# A minibinder against the bleomycin resistance protein

The target is the bleomycin resistance protein.

Target sequence: MSGWPRTDSRATTAKRYMFKAAIPVLHVSNSAAAEEFYCNRLGFRQEFAYRPFGGPDPCYMGLARDEAELHVSSFSGDGVAGGVVFLLVDDVDELHEELRRKGVPIDTGPIDQDWGNREMYVKDADGNSIRFFCPIGG

Starting binder: GPPHRTPEEGRELKMDIQVMAIYNPQQNHLAELAEKIEAAADAGDDKKLEKYQDQYEIVKKNKADHYKKHKKRIDRVLYGN

This is the structural model for those sequences.
């Protein structure tokens, strides 16, 4: 990251990028269970949902918490169950306490990994693994 | 250096993502329904045929309505127009 200070910040130049975002799409078998896990327990907010037949399923949902976004889909053949998402957070231990209070089973950790991260993993009902991490000491 | 987006550019990217995240599943769903229609017709299953045809028309209308609502955005994302 450039640390170049500007004495006059009234002008900026937008930079064009070819890749603009990456959004994981996880397969879920039951959208109501996914809402309970991702929204009520993990604190994601549902930003949109597509349910063409008015029932709970099939459904495609966009979910976000802070700067993180992921999508879940119960459409046949959409997404892969057992997916993995690494999710950078400010403080794994603080999040661990939040998730314990919310009754989220912790699959792994919190644990310090040899590669310099403190990590903690949870799984949804379809075996999708959400792997939270932050730098050790951070 | 790293990308610098204005708040307006960030909101536009988020809207591009949301609009296309609805548009793309509609295309896949139409393809699946077309296969189910064909299978029901081959089996002579008139009740399933009518069910899947009705569902196909619902999704087709939803897709057309979504496209009409977001035409400029979808065209720009897909074709650069």
């Amino acid at each position: 990251m450039s640390g170049w200070p500007r004495t006059d910040s009234r002008a900026t130049t937008a930079k064009r990028y070819m890749f603009k975002a990456a959004i994981p799409v996880l397969h879920v078998s039951n959208s109501a269970a996914a809402e309970e896990f991702y929204c009520n327990r993990l604190g994601f907010r549902q930003e949109f949902a597509y349910r063409p037949f008015g029932g709970p399923d099939p459904c495609y949902m966009g979910l976000a918490r802070d700067e993180a976004e992921l999508h879940v889909s119960s459409f046949s053949g959409d997404g892969v169950a057992g997916g993995v998402v690494f999710l950078l957070v400010d403080d794994v231990d603080e999040l661990h306490e939040e998730l314990r209070r919310k009754g989220v089973p912790i699959d792994t950790g919190p644990i310090d990994q040899d590669w310099g991260n403190r990590e903690m993993y949870v799984k949804d009902a379809d075996g999708n693994s959400i792997r939270f991490f932050c730098p050790i000491g951070g | 250096g790293p990308p610098h987006r204005t708040p307006e550019e960030g909101r536009e990217l988020k809207m591009d993502i949301q609009v296309m995240a609805i548009y793309n599943p509609q295309q896949n769903h139409l393809a699946e329904l077309a296969e189910k229609i064909e299978a029901a017709a081959d089996a002579g299953d008139d009740k399933k045929l009518e069910k899947y045809q009705d569902q196909y028309e619902i999704v087709k209308k939803n897709k057309a309505d979504h496209y009409k609502k977001h035409k400029k955005r979808i065209d720009r994302v897909l074709y650069g127009n």

All structures and outcomes here are computed rather than measured, with changes in binding reflecting how a predictive model rates each variant's interface.

## The binder's N-terminal loop and helix faces

Round 1 makes L13A+Q18M in the binder's first helix, where L13 rests against target K20 and Q18 against target F48. The modelled interface deteriorates, and the starting design remains the incumbent. The variant cannot be placed reliably on the target, so its contacts are unknown. Alanine may be too short to reach K20, but the two substitutions cannot be judged separately.

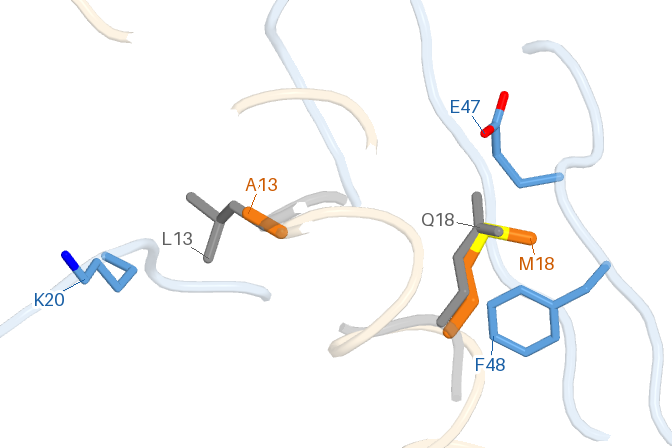
L13A+Q18M near target K20, E47 and F48, with old side chains in gray, new ones in orange and target residues in blue. The close-ups each come from a single predicted structure, whose polar contacts are dashed; the text goes by what most predictions agree on, which may be fewer bonds.

Round 2 tests P3S in the binder's N-terminal loop, replacing a proline that lies against target Y17. The variant scores above the starting design and becomes the incumbent. S3 has no lasting contact with the target, but binder K14 gains a salt bridge to target E69. A more flexible loop may let the first helix settle differently.

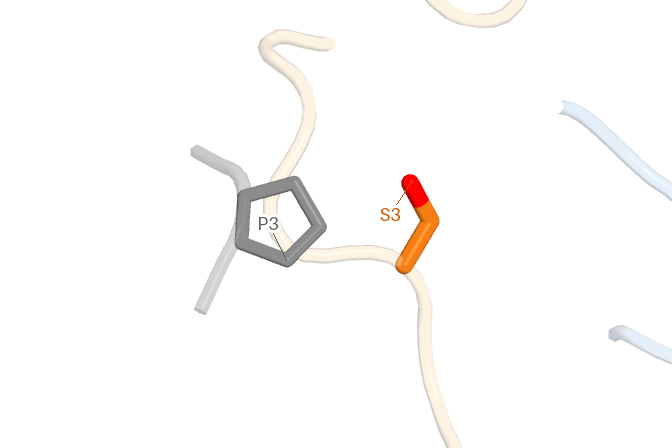
P3S, with the old binder laid onto the new pose and no target residue near enough to draw.

Round 3 introduces I58M in the binder's second helix, where isoleucine touches target F53. The predicted effect is negative, so I58 stays. Methionine still reaches F53, but the bridge from binder K14 to target E69 disappears. The stiffer, branched isoleucine may hold the binder's orientation better.

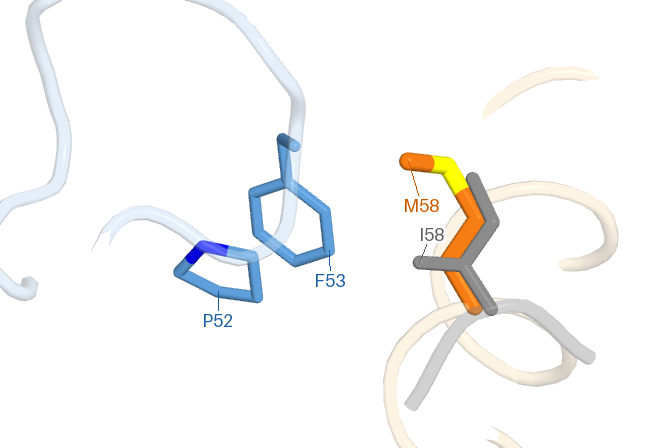
I58M beside target P52 and F53.

In round 4, K14R replaces the lysine that forms salt bridges with target E47 and E69. The variant underperforms in silico and is set aside. No dependable bound arrangement emerges. Since the positive charge is preserved, the size or shape of arginine's guanidinium group is a plausible cause.

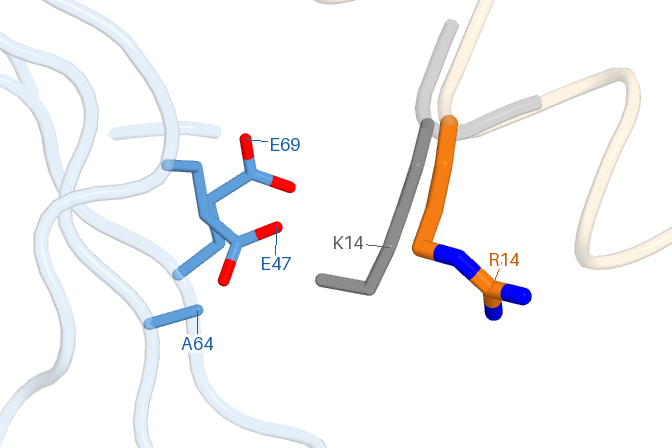
K14R near target E47, A64 and E69.

Round 5 applies P2K+R5D to the binder's loop. P2 has no stable partner, while R5 donates a hydrogen bond to the backbone of target K20. The modelled interface deteriorates sharply, and neither substitution is kept. The binder's placement becomes uncertain. Aspartate reverses the charge and cannot donate that bond, which may matter, although P2K could also contribute.

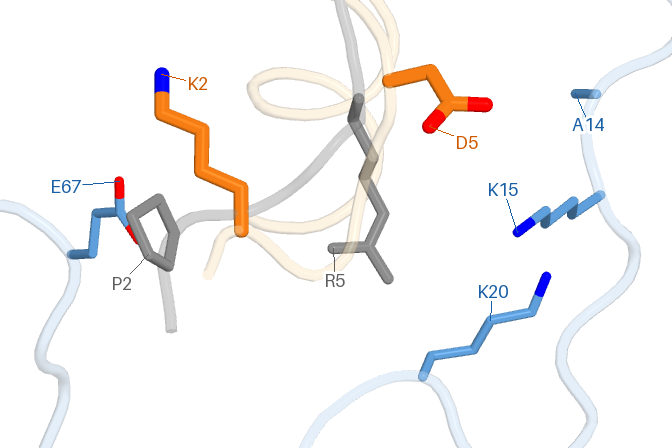
P2K+R5D near target A14, K15, K20 and E67.

## The first helix and the target's aromatic surface

Round 6 makes H29L, at a first-helix position that leans on target F75. The substitution is predicted to be beneficial and joins P3S in the incumbent. L29 touches target P52, F53 and F75, and binder P25 settles against target Y60 and F75. Leucine probably suits this nonpolar patch better than the more polar histidine. The gain comes even though binder K14 loses target E69 and binder I22 loses target F48.

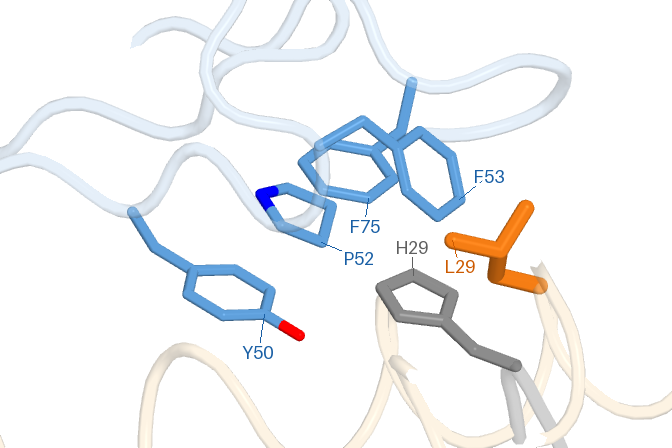
H29L among target Y50, P52, F53 and F75.

Round 7 tries Q27S, shortening a first-helix residue with no persistent target contact. It scores below the incumbent and is dropped. S27 also has no steady partner, yet binder P25 leaves target Y60 and F75, and binder I58 leaves target F53, while binder I22 regains target F48. The effect appears indirect, perhaps because serine supports a helix less well than glutamine.

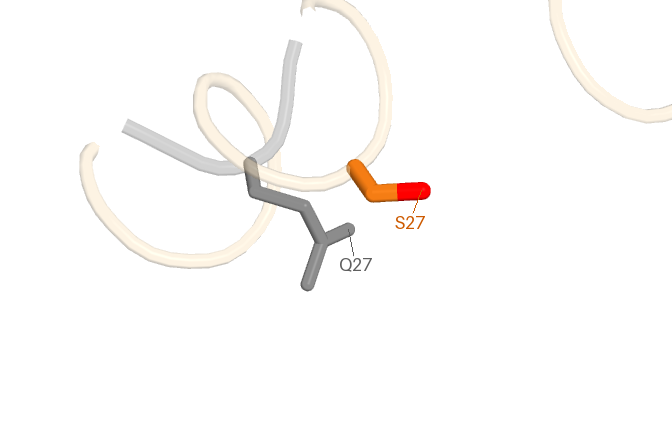
Q27S, with no target residue close enough to be shown.

Round 8 combines K14R+N24H. In the incumbent, K14 pairs with target E47, and N24 only grazes target D78. The predicted effect is negative, and the incumbent stands. H24 forms a hydrogen bond to D78, but R14 loses the salt bridge and lies near target R45, another positive charge. Repulsion is a reasonable suspect, particularly as K14R alone is unfavorable in round 4; the separate effect of N24H is unknown.

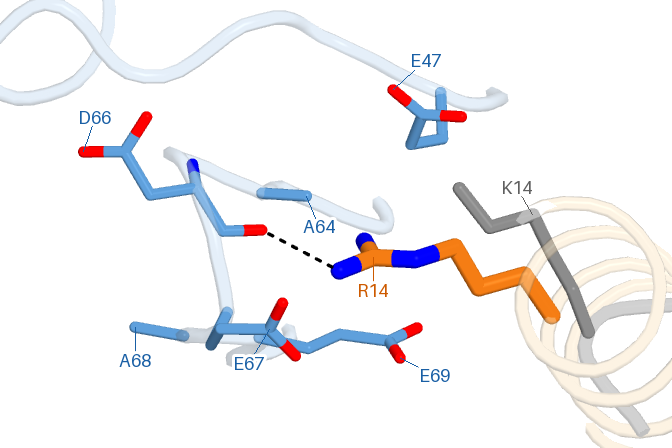
K14R with target E47, A64, D66, E67, A68 and E69.

Round 9 brings Q18R+E32T, where binder Q18 lies against target F48 and binder E32 brushes target S76. The pair scores far below the incumbent and is discarded. R18 still meets F48, and T32 has no steady contact. As in round 7, binder P25 and I58 lose their aromatic partners while I22 regains target F48. The added positive charge or threonine's weak preference for helices might shift the binder, but neither substitution is isolated.

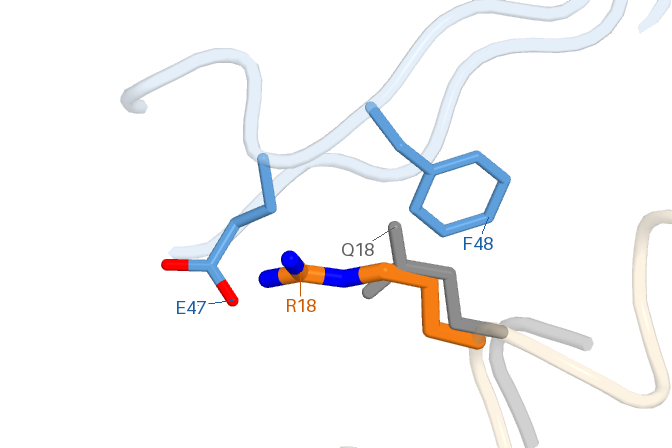
Q18R beside target E47 and F48.

In round 10, P25V replaces a first-helix proline that contacts target Y60 and F75. The modelled interface improves, and V25 is carried forward. Valine keeps those partners and adds target Y50. Binder K14 recovers target E69 and binder I22 recovers target F48, although binder Q26 gives up a hydrogen bond to Y50. Valine plausibly fills the space between the rings more fully, and it supplies the backbone NH that proline lacks.

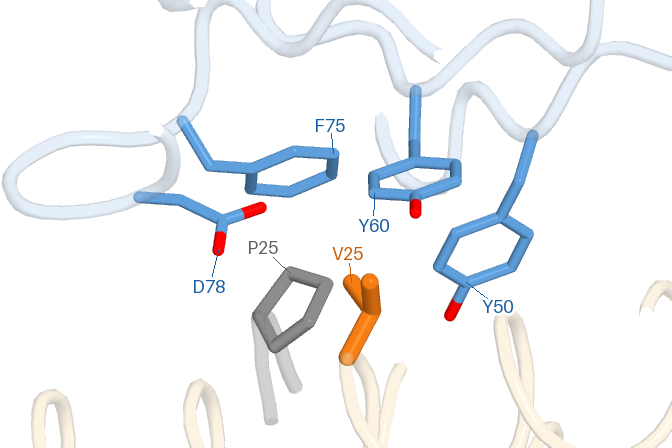
P25V among target Y50, Y60, F75 and D78.

## Contacts with target K20 and F48

Round 11 tests R5K+I22V. Binder R5 hydrogen-bonds to the backbone of target K20, and binder I22 sits against target F48 and Y50. The pair is predicted to be neutral, and the incumbent is retained. K5 makes only glancing contact with K20, while V22 keeps its aromatic partners. Unless the substitutions offset each other, neither the backbone bond nor isoleucine's extra carbon seems critical.

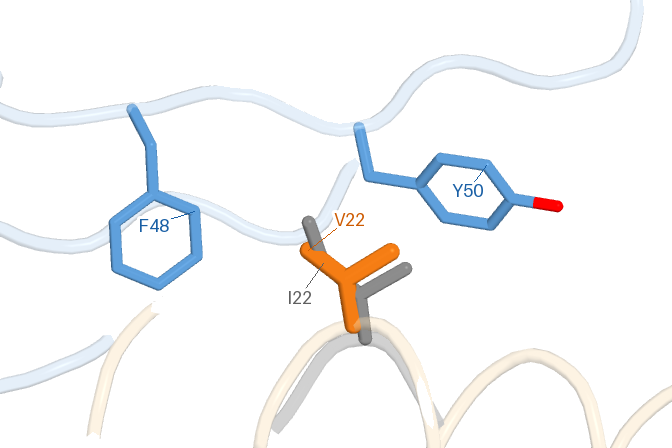
I22V against target F48 and Y50.

Round 12 makes Q18E, placing a negative charge where glutamine touches target F48. The variant scores about level with the incumbent and is not adopted. E18 lies against F48 too, which suggests that this contact relies on the side chain's carbon stem more than on its polar tip.

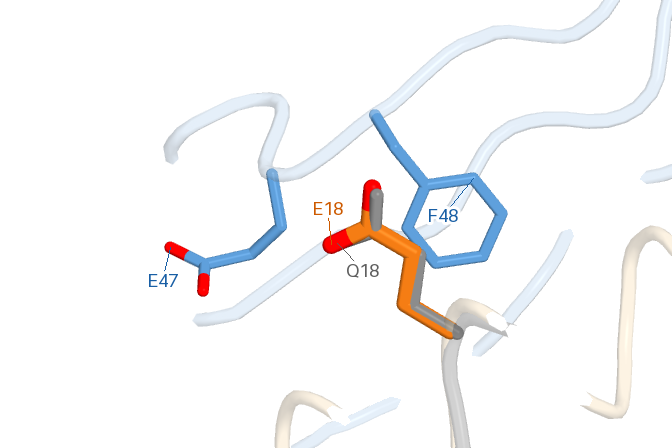
Q18E beside target E47 and F48.

## Both helices around target Y50, F53 and their neighbors

Round 13 introduces Q18V+N62Q. Binder Q18 contacts target F48, and N62, in the second helix, hydrogen-bonds to target Y50. The pair outperforms the incumbent in silico, and both substitutions are kept. V18 stays on F48. Q62 retains the Y50 bond, bonds to the backbone of target P52 and rests against that residue, which binder L29 also touches once more. Glutamine's longer reach is an attractive explanation, though a nonpolar valine on F48 may share the credit.

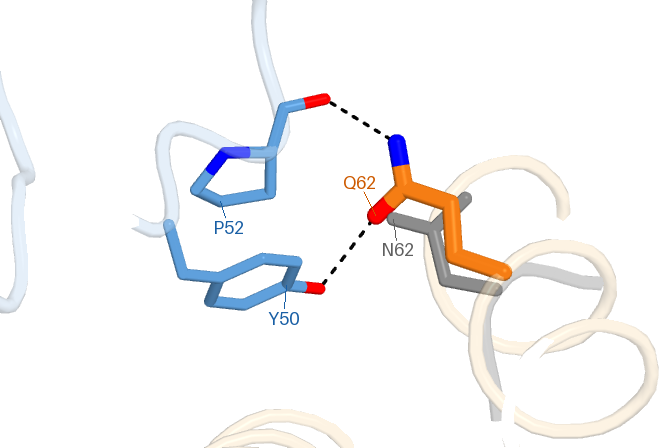
N62Q beside target Y50 and P52.

Round 14 tries A21E, at a small first-helix residue tucked against target F48 and Y60. The substitution is predicted to be deleterious, so alanine remains. E21 hydrogen-bonds to Y60 and touches target H71, but the original packing is lost and binder K14 comes close to the like charge of target R45. The new bond probably does not repay the cost of crowding a carboxylate among aromatic rings.

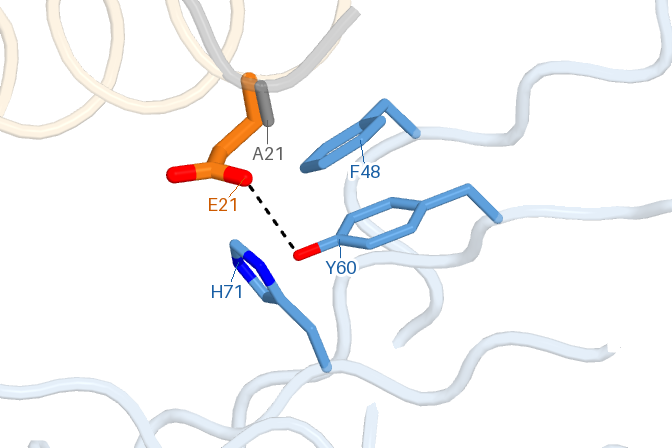
A21E among target F48, Y60 and H71.

In round 15, Q55I changes a second-helix glutamine that lies against target F53. The variant scores far below the incumbent and is rejected. I55 still touches F53, but binder I58 no longer does, and binder K14 gains packing against target E47. A branched side chain at 55 may displace the ring from I58, so greater hydrophobicity need not mean a better fit.

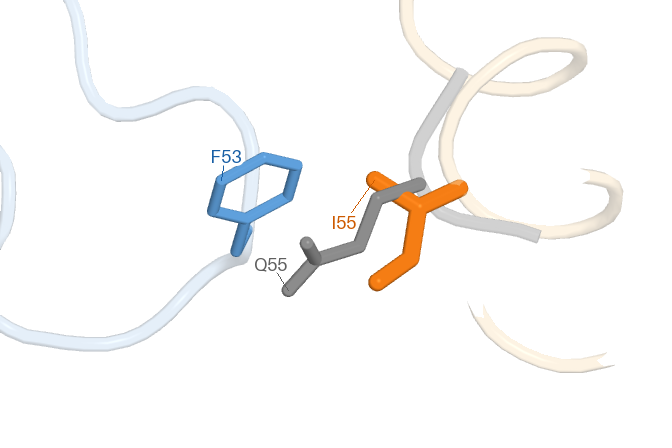
Q55I against target F53.

Round 16 makes E32D, shortening a first-helix glutamate that only skims target S76. The modelled interface is essentially unchanged in quality, and E32 is retained. D32 has no lasting contact, while binder Q26 regains its hydrogen bond to target Y50 and binder K14 packs against target E47. The S76 contact appears to contribute little.

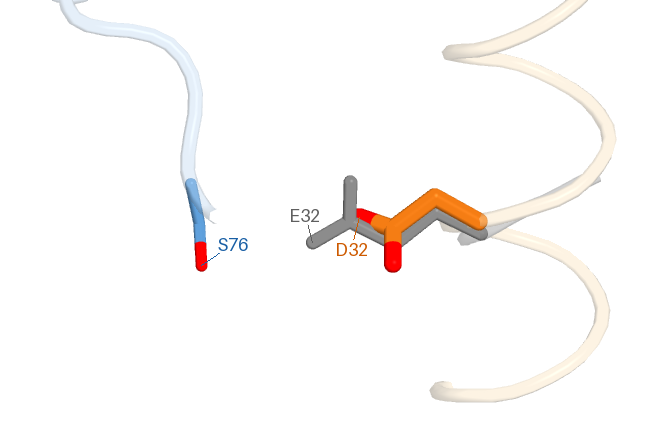
E32D near target S76.

Round 17 tests Q62F, replacing the glutamine that touches target P52 and hydrogen-bonds to its backbone and to target Y50. The predicted effect is strongly negative, and Q62 stays. F62 still lies against P52, but the hydrogen bonds vanish and binder L29 loses its own contact with P52. The position seems to need a polar group, for which a bulky ring is a poor exchange.

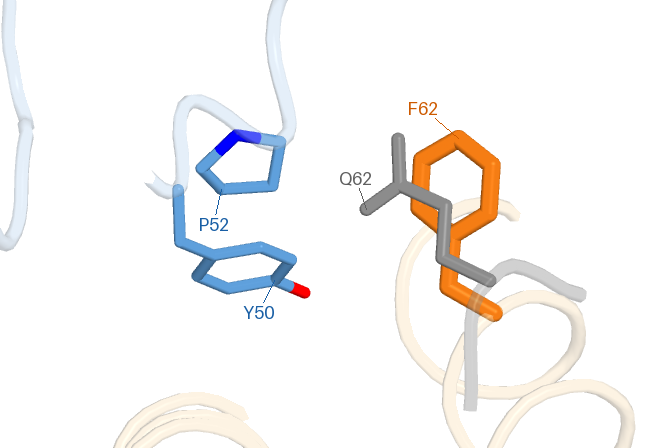
Q62F beside target Y50 and P52.

## The interface as a whole

The best design is the incumbent from round 13, carrying P3S+Q18V+P25V+H29L+N62Q. It scores far above the starting design, and its interface is predicted with confidence.

Final binder: GPSHRTPEEGRELKMDIVVMAIYNVQQNLLAELAEKIEAAADAGDDKKLEKYQDQYEIVKKQKADHYKKHKKRIDRVLYGN

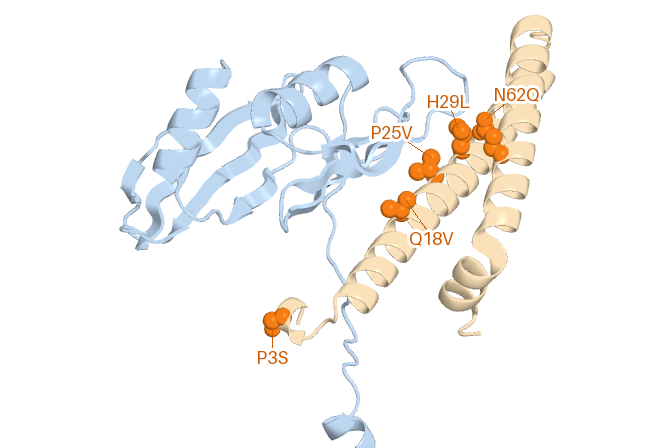
The final complex, with the target in pale blue, the binder in pale orange and the side chains that differ from the start as orange spheres.

The predictions favor a binder that covers the target's aromatic surface of F48, Y50, F53, Y60 and F75 with compact aliphatic side chains. In the first helix, valine at 25 and leucine at 29 each help as single substitutions, and alanine at 21 is preferred to glutamate. Binder V18 and I22 cover target F48, with some apparent tolerance for alternatives. Binder I17 and Q26 touch target I23 and Y50 respectively, but are untested.

In the second helix, Q55, I58 and the untested V59 gather around target F53, and the predictions prefer glutamine to isoleucine at 55 and isoleucine to methionine at 58. The favored polar contacts come from glutamine at 62, which reaches target Y50 and the P52 backbone, and from lysine at 14, which pairs with target E47 and E69. In the binder's loop, serine is preferred to proline at 3, and either arginine or lysine appears acceptable at 5.

The predictions argue against arginine at 14, phenylalanine at 62 and serine at 27, and against the pairs L13A+Q18M, P2K+R5D and Q18R+E32T. More broadly, they disfavor changes that loosen packing on the target's aromatic rings, even when a new hydrogen bond or a more hydrophobic side chain comes in return.